# Side-chain changes in a minibinder against a CYTH domain protein

The target was a CYTH domain-containing protein from Alphaproteobacteria.

Target sequence: MIEIERKFLVRPGILDLKDGKEIAQWYIMRGEGRSLRVRRYEGGYVMTVKIGKGIARQEIERKLSNAEALSMIDNALEEPVRKTRHSIKSGKHIWSVDVFQGANEGLWLAEIELQAKDEYFERPAWIGKEVSGDACFQNANLARNPISKWRSDFIAVLNGD

Starting minibinder: MKLSKKSYKELIESEKNSDDDFRLLLLRAFFIVIFSGNKDPEFNKQAIEAYNKLYGEDLELEED

Folding the sequences together gives this model.
Amino acid sequence: MIEIERKFLVRPGILDLKDGKEIAQWYIMRGEGRSLRVRRYEGGYVMTVKIGKGIARQEIERKLSNAEALSMIDNALEEPVRKTRHSIKSGKHIWSVDVFQGANEGLWLAEIELQAKDEYFERPAWIGKEVSGDACFQNANLARNPISKWRSDFIAVLNGD
Amino acid sequence: MKLSKKSYKELIESEKNSDDDFRLLLLRAFFIVIFSGNKDPEFNKQAIEAYNKLYGEDLELEED
Repeated sequence: MIEIERKFLVRPGILDLKDGKEIAQWYIMRGEGRSLRVRRYEGGYVMTVKIGKGIARQEIERKLSNAEALSMIDNALEEPVRKTRHSIKSGKHIWSVDVFQGANEGLWLAEIELQAKDEYFERPAWIGKEVSGDACFQNANLARNPISKWRSDFIAVLNGD
Repeated sequence: MKLSKKSYKELIESEKNSDDDFRLLLLRAFFIVIFSGNKDPEFNKQAIEAYNKLYGEDLELEED
């Protein structure tokens, strides 16, 4: 299945977020245009294989039992990426706003899943710079190179938005 | 090629010394999920098709 997704930084001071859902993601493998991860979300585990680069990528997902998940997580490359996810309706679309924690604290990312690369969507007032093509903001790369390792560059990006 | 649980394990063993660590880990990860207690035929089909496309293979799972 092809997933088409665009990703944006979130402007501070506009959203009032409540009742987010906890996410932890372990990256089991990461390579050129491909990754395999296990995500804990809403009391369950899902494995995801992503293949491709850019905003349109092939995606294979399957729900895992706890035993399956723990077996895979034992081989995780790093500590998990941790964030809370909030669903926000704006216009005819539902956005995911992720508030990152730990080594990525201070990062908020908004994602919107689209039916086509050129699908129109209204820009909410709370989104800023698009980072869809910036590998630094991919979750697999944030696991290996979290915001804490490039904090001043990140702050510069936020302030120039 | 038709794959049973046994012949899938043999496939994993044949790739054990491959320099493609992603290929081997992918095979092992799919083995866990395909042959676990919970059956998901649609996932199994998609996983095998993705593997075949990625590596130029023509594998099929045996039907039960």

All structures and effects on binding described here came from computation, not from experiment.

## Isoleucine in place of Ala29, asparagine in place of Asp40

These changes to the binder were predicted to be harmful relative to the starting design, which remained the parent. Ala29, in helix 2, had only grazed target Leu36 and Met72, while Asp40, in a loop, lay just within reach of target Arg62. The mutant could not be placed reliably on the target. Isoleucine may have been too bulky for the alanine's space, but the loss of a negative charge near the arginine could also have mattered.

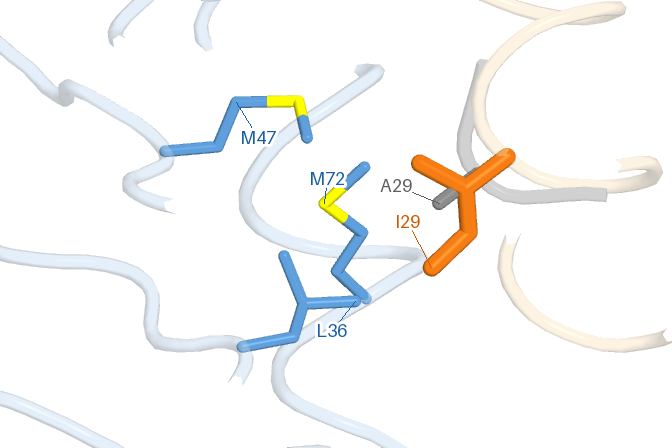
Isoleucine (orange, new) in place of binder Ala29 (gray, old), with target Leu36, Met47 and Met72 in blue. Throughout, dashed lines are the polar contacts of just the one model drawn; the text counts only contacts that most of the models share.

## Lysine in place of Val33, glutamate in place of Phe43

The calculation strongly disfavored this mutant. In the parent, Val33 of helix 2 rested against target Met47 and Arg62 and formed a backbone hydrogen bond with the arginine. Phe43 of helix 3 covered target Met47, Ile60, Glu61 and Arg62. No dependable complex emerged, plausibly because burying charged groups on this patch would strip them of water without adequate compensation.

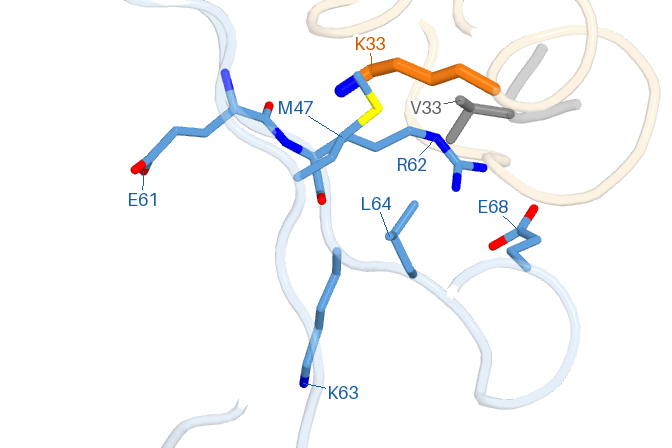
Lysine in place of Val33, overlaid on the parent's pose near target Met47, Arg62 and Glu68.

## Isoleucine in place of Phe30, arginine in place of Ile32

This pair ranked far below the parent. Both positions lay in helix 2, where Phe30 had met target Met47 and Val49, and Ile32 had leaned on target Glu68. The new contacts were uncertain. Isoleucine may have lacked the reach of the aromatic ring, and any attraction between arginine and the target glutamate was evidently insufficient to rescue the pair.

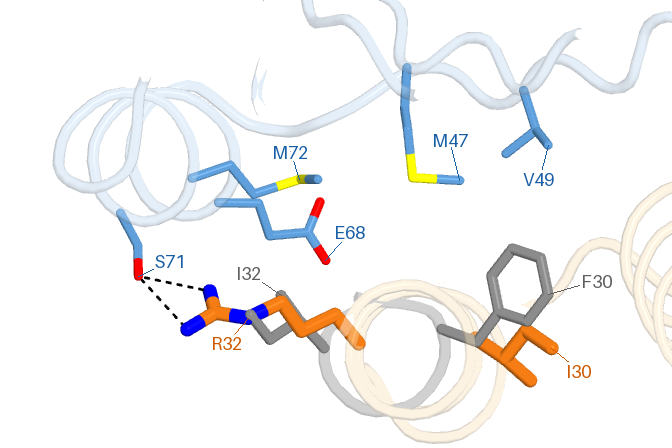
Isoleucine in place of Phe30 and arginine in place of Ile32, with target Met47, Val49 and Glu68.

## Glutamate in place of Val33, methionine in place of Ala50

The modelled interaction became much weaker. Val33 had fitted against target Met47 and Arg62, and Ala50 in helix 3 against target Ile60, but the mutant had no convincing placement. Charges of both signs at position 33 had now accompanied large losses, suggesting a need for a nonpolar side chain, although neither was tested alone.

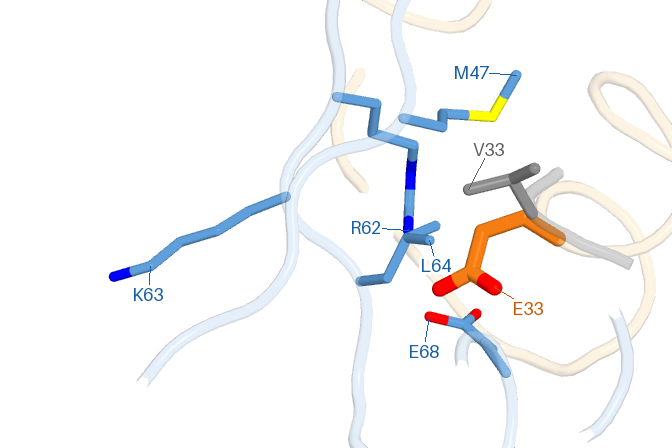
Glutamate in place of Val33, overlaid on the parent's pose near target Met47, Arg62 and Leu64.

## Histidine in place of Ser36, serine in place of Phe43

These changes were expected to hurt badly. The parent's loop residue Ser36 had hydrogen-bonded to target Glu68, and Phe43 had spread across target Met47 and the strand from Ile60 to Arg62. With no trustworthy model of the mutant, the likely explanation was that serine left this surface uncovered, while the larger histidine may have disturbed the loop's hydrogen bond.

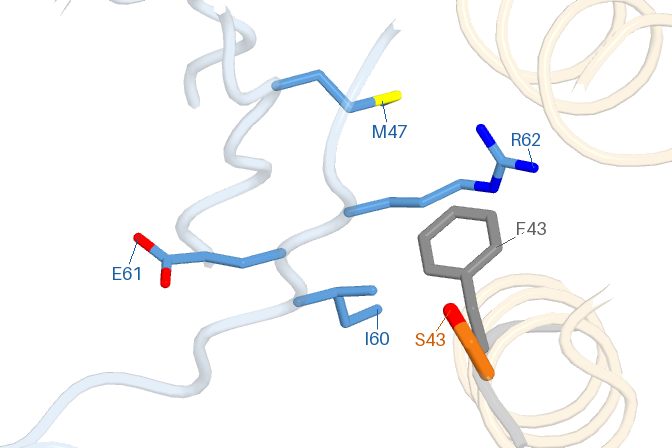
Serine in place of Phe43, overlaid on the parent's pose beside target Met47, Ile60, Glu61 and Arg62.

## Valine in place of Phe22, aspartate in place of Ile32

The mutant ranked lower than the parent. Phe22, early in helix 2, had lain against target Met29, Arg34 and Ser35, a span that valine would struggle to cover. Aspartate at position 32 would bring a like charge close to target Glu68. Either effect could have contributed, but the mutant's position on the target was unresolved.

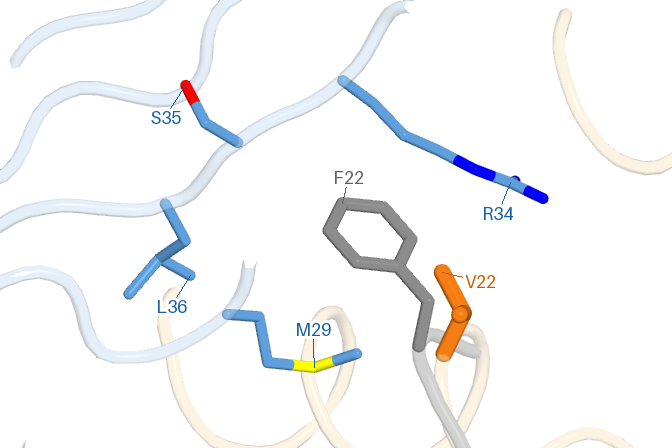
Valine in place of Phe22, overlaid on the parent's pose with target Met29, Arg34, Ser35 and Leu36.

## Glutamine in place of Phe22, glycine in place of Leu25

A large loss of binding was predicted. Phe22 and Leu25 had both contacted target Met29, with the leucine also reaching target Ile28. The calculation found no reliable arrangement for the mutant. Removing both hydrophobic groups probably loosened this end of helix 2, and glycine, with its flexible backbone, may have destabilized the helix itself.

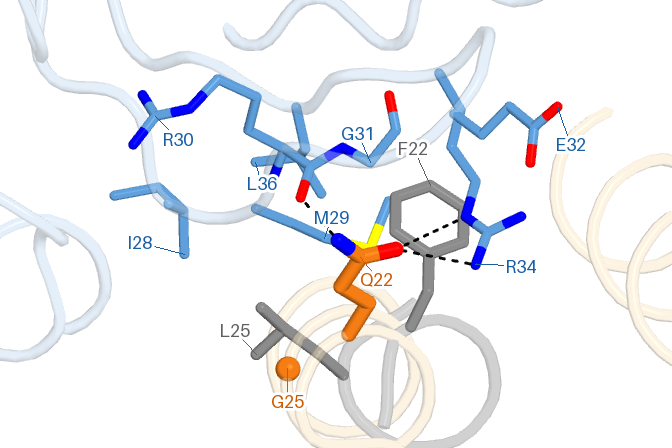
Glutamine in place of Phe22 and glycine in place of Leu25, near target Ile28, Met29 and Arg34.

## Tyrosine in place of Leu54, arginine in place of Tyr55

This combination was heavily disfavored by the calculation. Leu54 and Tyr55, in helix 3, had made only glancing contact with target Arg34, and the mutant's contacts could not be established. The old contacts did not explain so large a loss, though repulsion between the new arginine and the target's was one possibility.

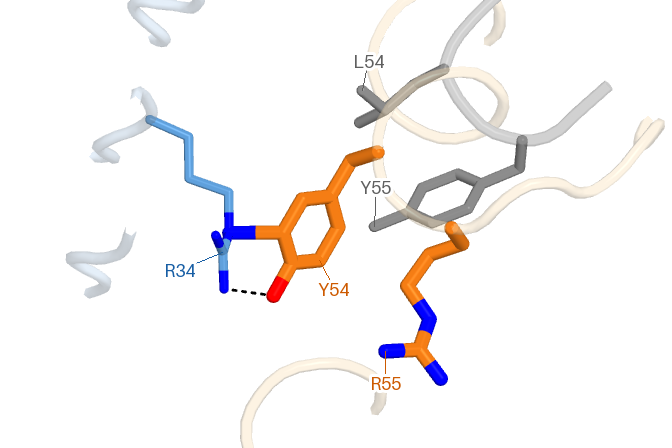
Tyrosine in place of Leu54 and arginine in place of Tyr55, beside target Arg34.

## Methionine in place of Ser36, leucine in place of Phe43

Together these changes weakened the modelled interaction. Methionine lacked the hydroxyl that suited Ser36 to hydrogen bonding with target Glu68. Leucine kept position 43 hydrophobic, but offered less surface than phenylalanine to target Met47 and Ile60. That retained character might explain why the loss was milder than with serine or glutamate there, although the accompanying changes differed and the bound geometry was uncertain.

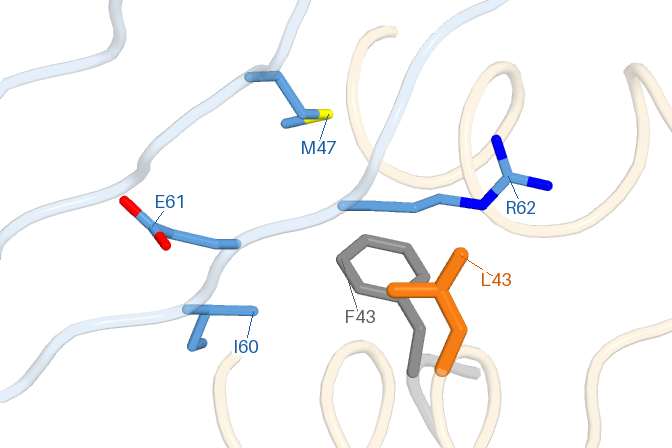
Leucine in place of Phe43, overlaid on the parent's pose against target Met47, Ile60, Glu61 and Arg62.

## Leucine in place of Ile32, isoleucine in place of Ala50

The pair was predicted to be harmful. Ile32 had touched target Glu68 and Ala50 target Ile60, and although both positions stayed nonpolar, no well-defined complex resulted. Shape may have been responsible: isoleucine branches next to the backbone and leucine one carbon farther out, so they fill space differently.

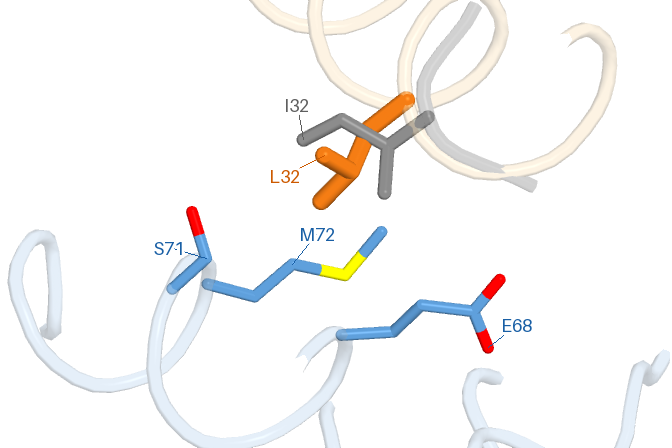
Leucine in place of Ile32, with target Glu68, Ser71 and Met72.

## Arginine in place of Phe22, tryptophan in place of Leu25

This mutant fell far below the parent, which was still the starting design. Arginine would put a positive charge where Phe22 had met target Arg34, and tryptophan might crowd the leucine's site against target Ile28 and Met29. Both explanations rested on the parent's structure, since the mutant's was too uncertain to interpret.

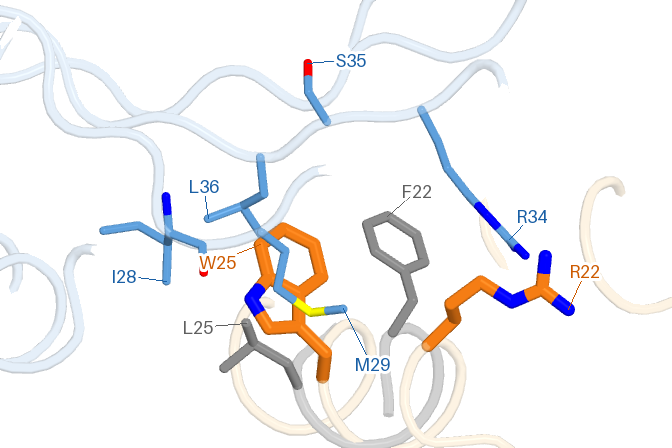
Arginine in place of Phe22 and tryptophan in place of Leu25, overlaid on the parent's pose near target Ile28, Met29 and Arg34.

## Leucine in place of Ala50, glutamate in place of Leu54

The modelled interaction became stronger, and this mutant became the parent. Where Ala50 had reached only target Ile60, Leu50 also met target Val49, Ile51 and Gln58. Glu54 turned a marginal contact with target Arg34 into a salt bridge and rested against target Ile51. Elsewhere, binder Phe30 gained contact with target Ile60 and binder Ile32 with target Met72, while binder Leu25 lost target Ile28.

Helix 3 thus appeared to fill a largely hydrophobic gap and pair a charge at its edge. How the benefit divided between the two changes was unknown.

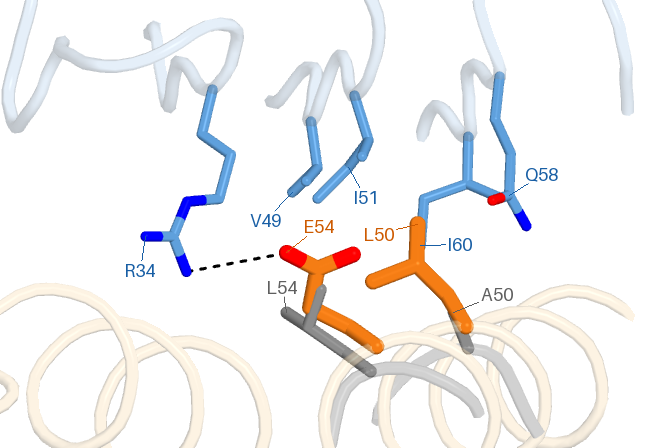
Leucine in place of Ala50 and glutamate in place of Leu54, with target Arg34, Val49, Ile51, Gln58 and Ile60.

## Methionine in place of Phe43, asparagine in place of Glu54

Against the new parent, these changes were expected to hurt severely. Neutral asparagine could not preserve the salt bridge to target Arg34, and flexible methionine was probably a poor substitute for a flat ring over target Met47 and Ile60 to Arg62. As with every other replacement of Phe43, the mutant could not be positioned with confidence.

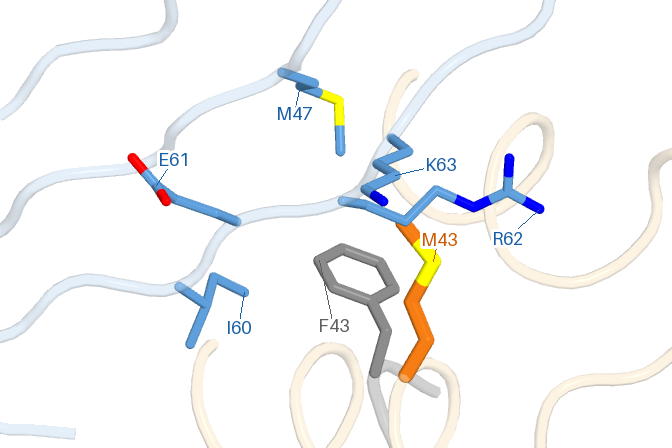
Methionine in place of Phe43, overlaid on the parent's pose by target Met47, Ile60 and Arg62.

## Alanine in place of Ser36, glutamine in place of Asn38

The calculation ranked this loop mutant much lower. In the parent, Ser36 hydrogen-bonded to target Arg62 and Glu68, whereas Ala36 made no lasting target contact. Gln38 kept the backbone hydrogen bond to target Arg62, and binder Leu25 regained target Ile28. The missing serine hydroxyl was therefore the likeliest cause, although a cost from the longer glutamine could not be excluded.

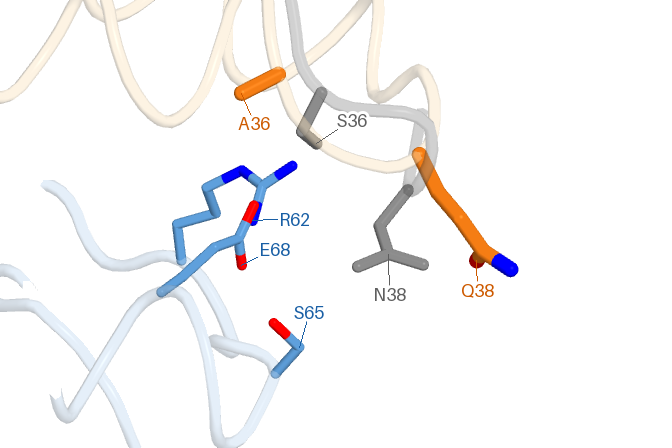
Alanine in place of Ser36 and glutamine in place of Asn38, near target Arg62, Ser65 and Glu68.

## Phenylalanine in place of Tyr8, lysine in place of Glu15

This pair was predicted to be helpful, and both changes passed into the parent. The positions lay in helix 1, and neither held a persistent target contact before or after, so the contacts did not explain the gain. An indirect effect on the binder's fold or overall charge was possible.

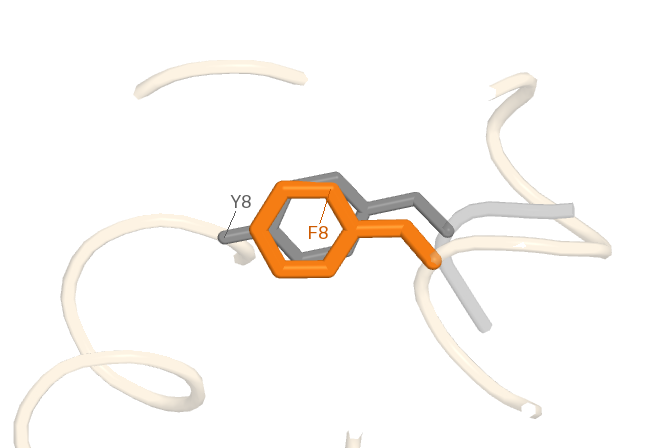
Phenylalanine in place of Tyr8, with no target residue near enough to be drawn.

## Glutamate in place of Lys15, proline in place of Asp21

The modelled interaction weakened sharply. Position 15, restored to glutamate, still had no stable target contact, and Pro21 brushed target Met29 much as Asp21 had. The contacts again gave no answer. Proline may have altered the backbone near the start of helix 2, or the reversal may have removed a benefit of Lys15.

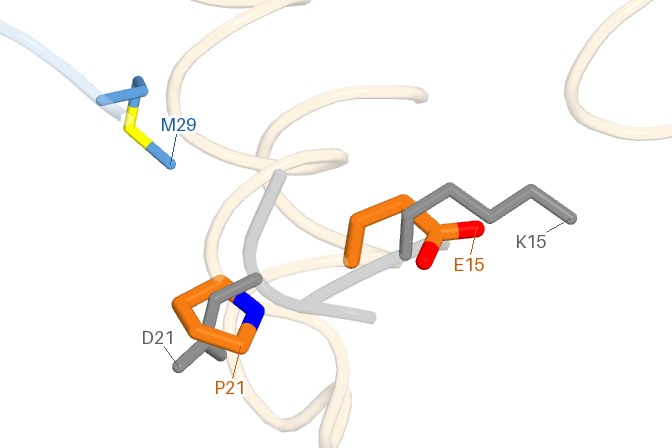
Glutamate in place of Lys15 and proline in place of Asp21, with target Met29.

## Tyrosine in place of Phe8, glutamate in place of Leu25

The calculation favored this mutant, which became the parent. The restored Tyr8 stayed out of the interface, and Glu25 lay against target Met29 as leucine had. Nearby, binder Phe22 added contacts with target Arg30, Leu36 and Ile51, while binder Asp20 lost a salt bridge to target Arg34. Closer seating of the ring may have outweighed that loss, though neither change was tested separately.

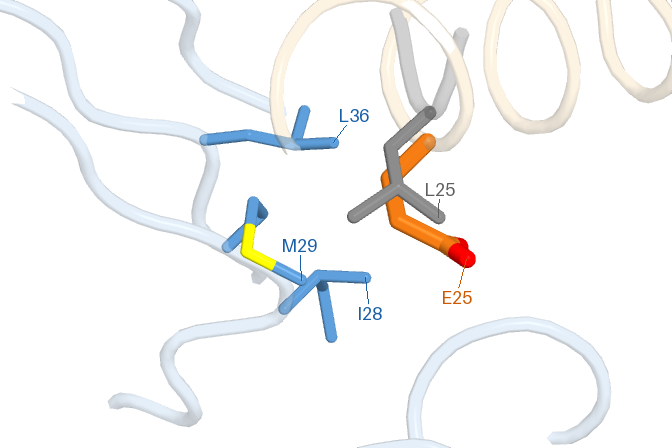
Glutamate in place of Leu25, beside target Ile28, Met29 and Leu36.

## Lysine in place of Glu25, leucine in place of Val33

These changes were predicted to be very harmful. Lys25 still touched target Met29. Leu33 kept target Met47 and Arg62 and extended to target Leu64, Glu68 and Met72, but lost the backbone hydrogen bond to the arginine. Binder Asn38 gained a hydrogen bond to target Glu68, and binder Asp20 recovered its salt bridge. However, binder Asp21 parted from target Met29, and Phe22 from target Leu36 and Ile51.

The larger leucine may have shifted helix 2, and the charge reversal at position 25 may have added a cost. New contacts did not in themselves mean a better fit.

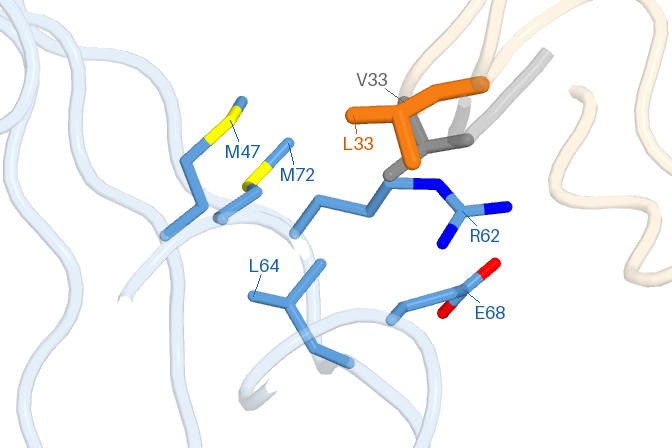
Leucine in place of Val33, among target Met47, Arg62, Leu64, Glu68 and Met72.

## Glutamine in place of Glu25, methionine in place of Val33

The mutant ranked far lower, and the parent was retained. Glu25 had contacted target Met29, and Val33 target Met47 and Arg62, but their replacements could not be located reliably. The result fitted the idea that position 33 had little room beyond valine. However, both this mutant and the preceding one also removed the negative charge at position 25.

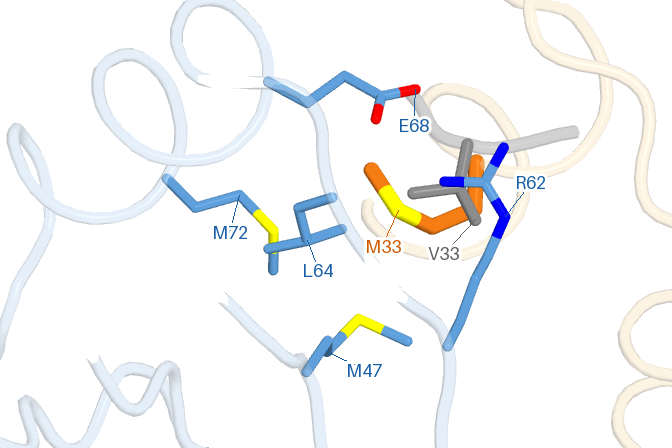
Methionine in place of Val33, with target Met47, Arg62, Leu64, Glu68 and Met72.

## The design with Lys15, Glu25, Leu50 and Glu54

The best design carried lysine in place of Glu15, glutamate in place of Leu25, leucine in place of Ala50 and glutamate in place of Leu54. It ranked far above the starting design, and its interface was predicted with confidence.

Final sequence: MKLSKKSYKELIESKKNSDDDFRLELLRAFFIVIFSGNKDPEFNKQAIELYNKEYGEDLELEED

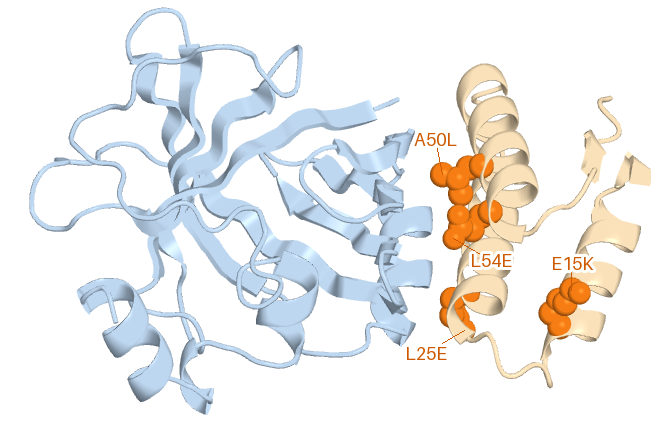
The whole final complex, with the target pale blue, the binder pale orange and the side chains that differ from the start as orange spheres.

## What the predictions favored against this target

The predictions favored a hydrophobic face laid across the target's strands. On the binder, this meant aromatic rings at position 22, against target Met29 and Arg34 to Leu36, and at positions 30 and 43, around target Met47 and Ile60. Leucine at 50 extended the face to target Val49 and Ile51. Small alanine at 29, compact valine at 33 and isoleucine at 32 completed it.

Around this face, the preferred polar groups were serine at binder position 36, hydrogen-bonded to target Arg62 and Glu68, and glutamate at 54, paired with target Arg34. Binder Val33 and Asn38 added backbone hydrogen bonds to target Arg62. Position 25 accommodated glutamate, while Lys15 was retained without an evident interface role.

Because every mutant combined two changes, these preferences were inferences. They argued against replacing the interface phenylalanines, putting charge at 32, adding charge or bulk at 33, or giving up the hydroxyl at 36 or the salt bridge at 54.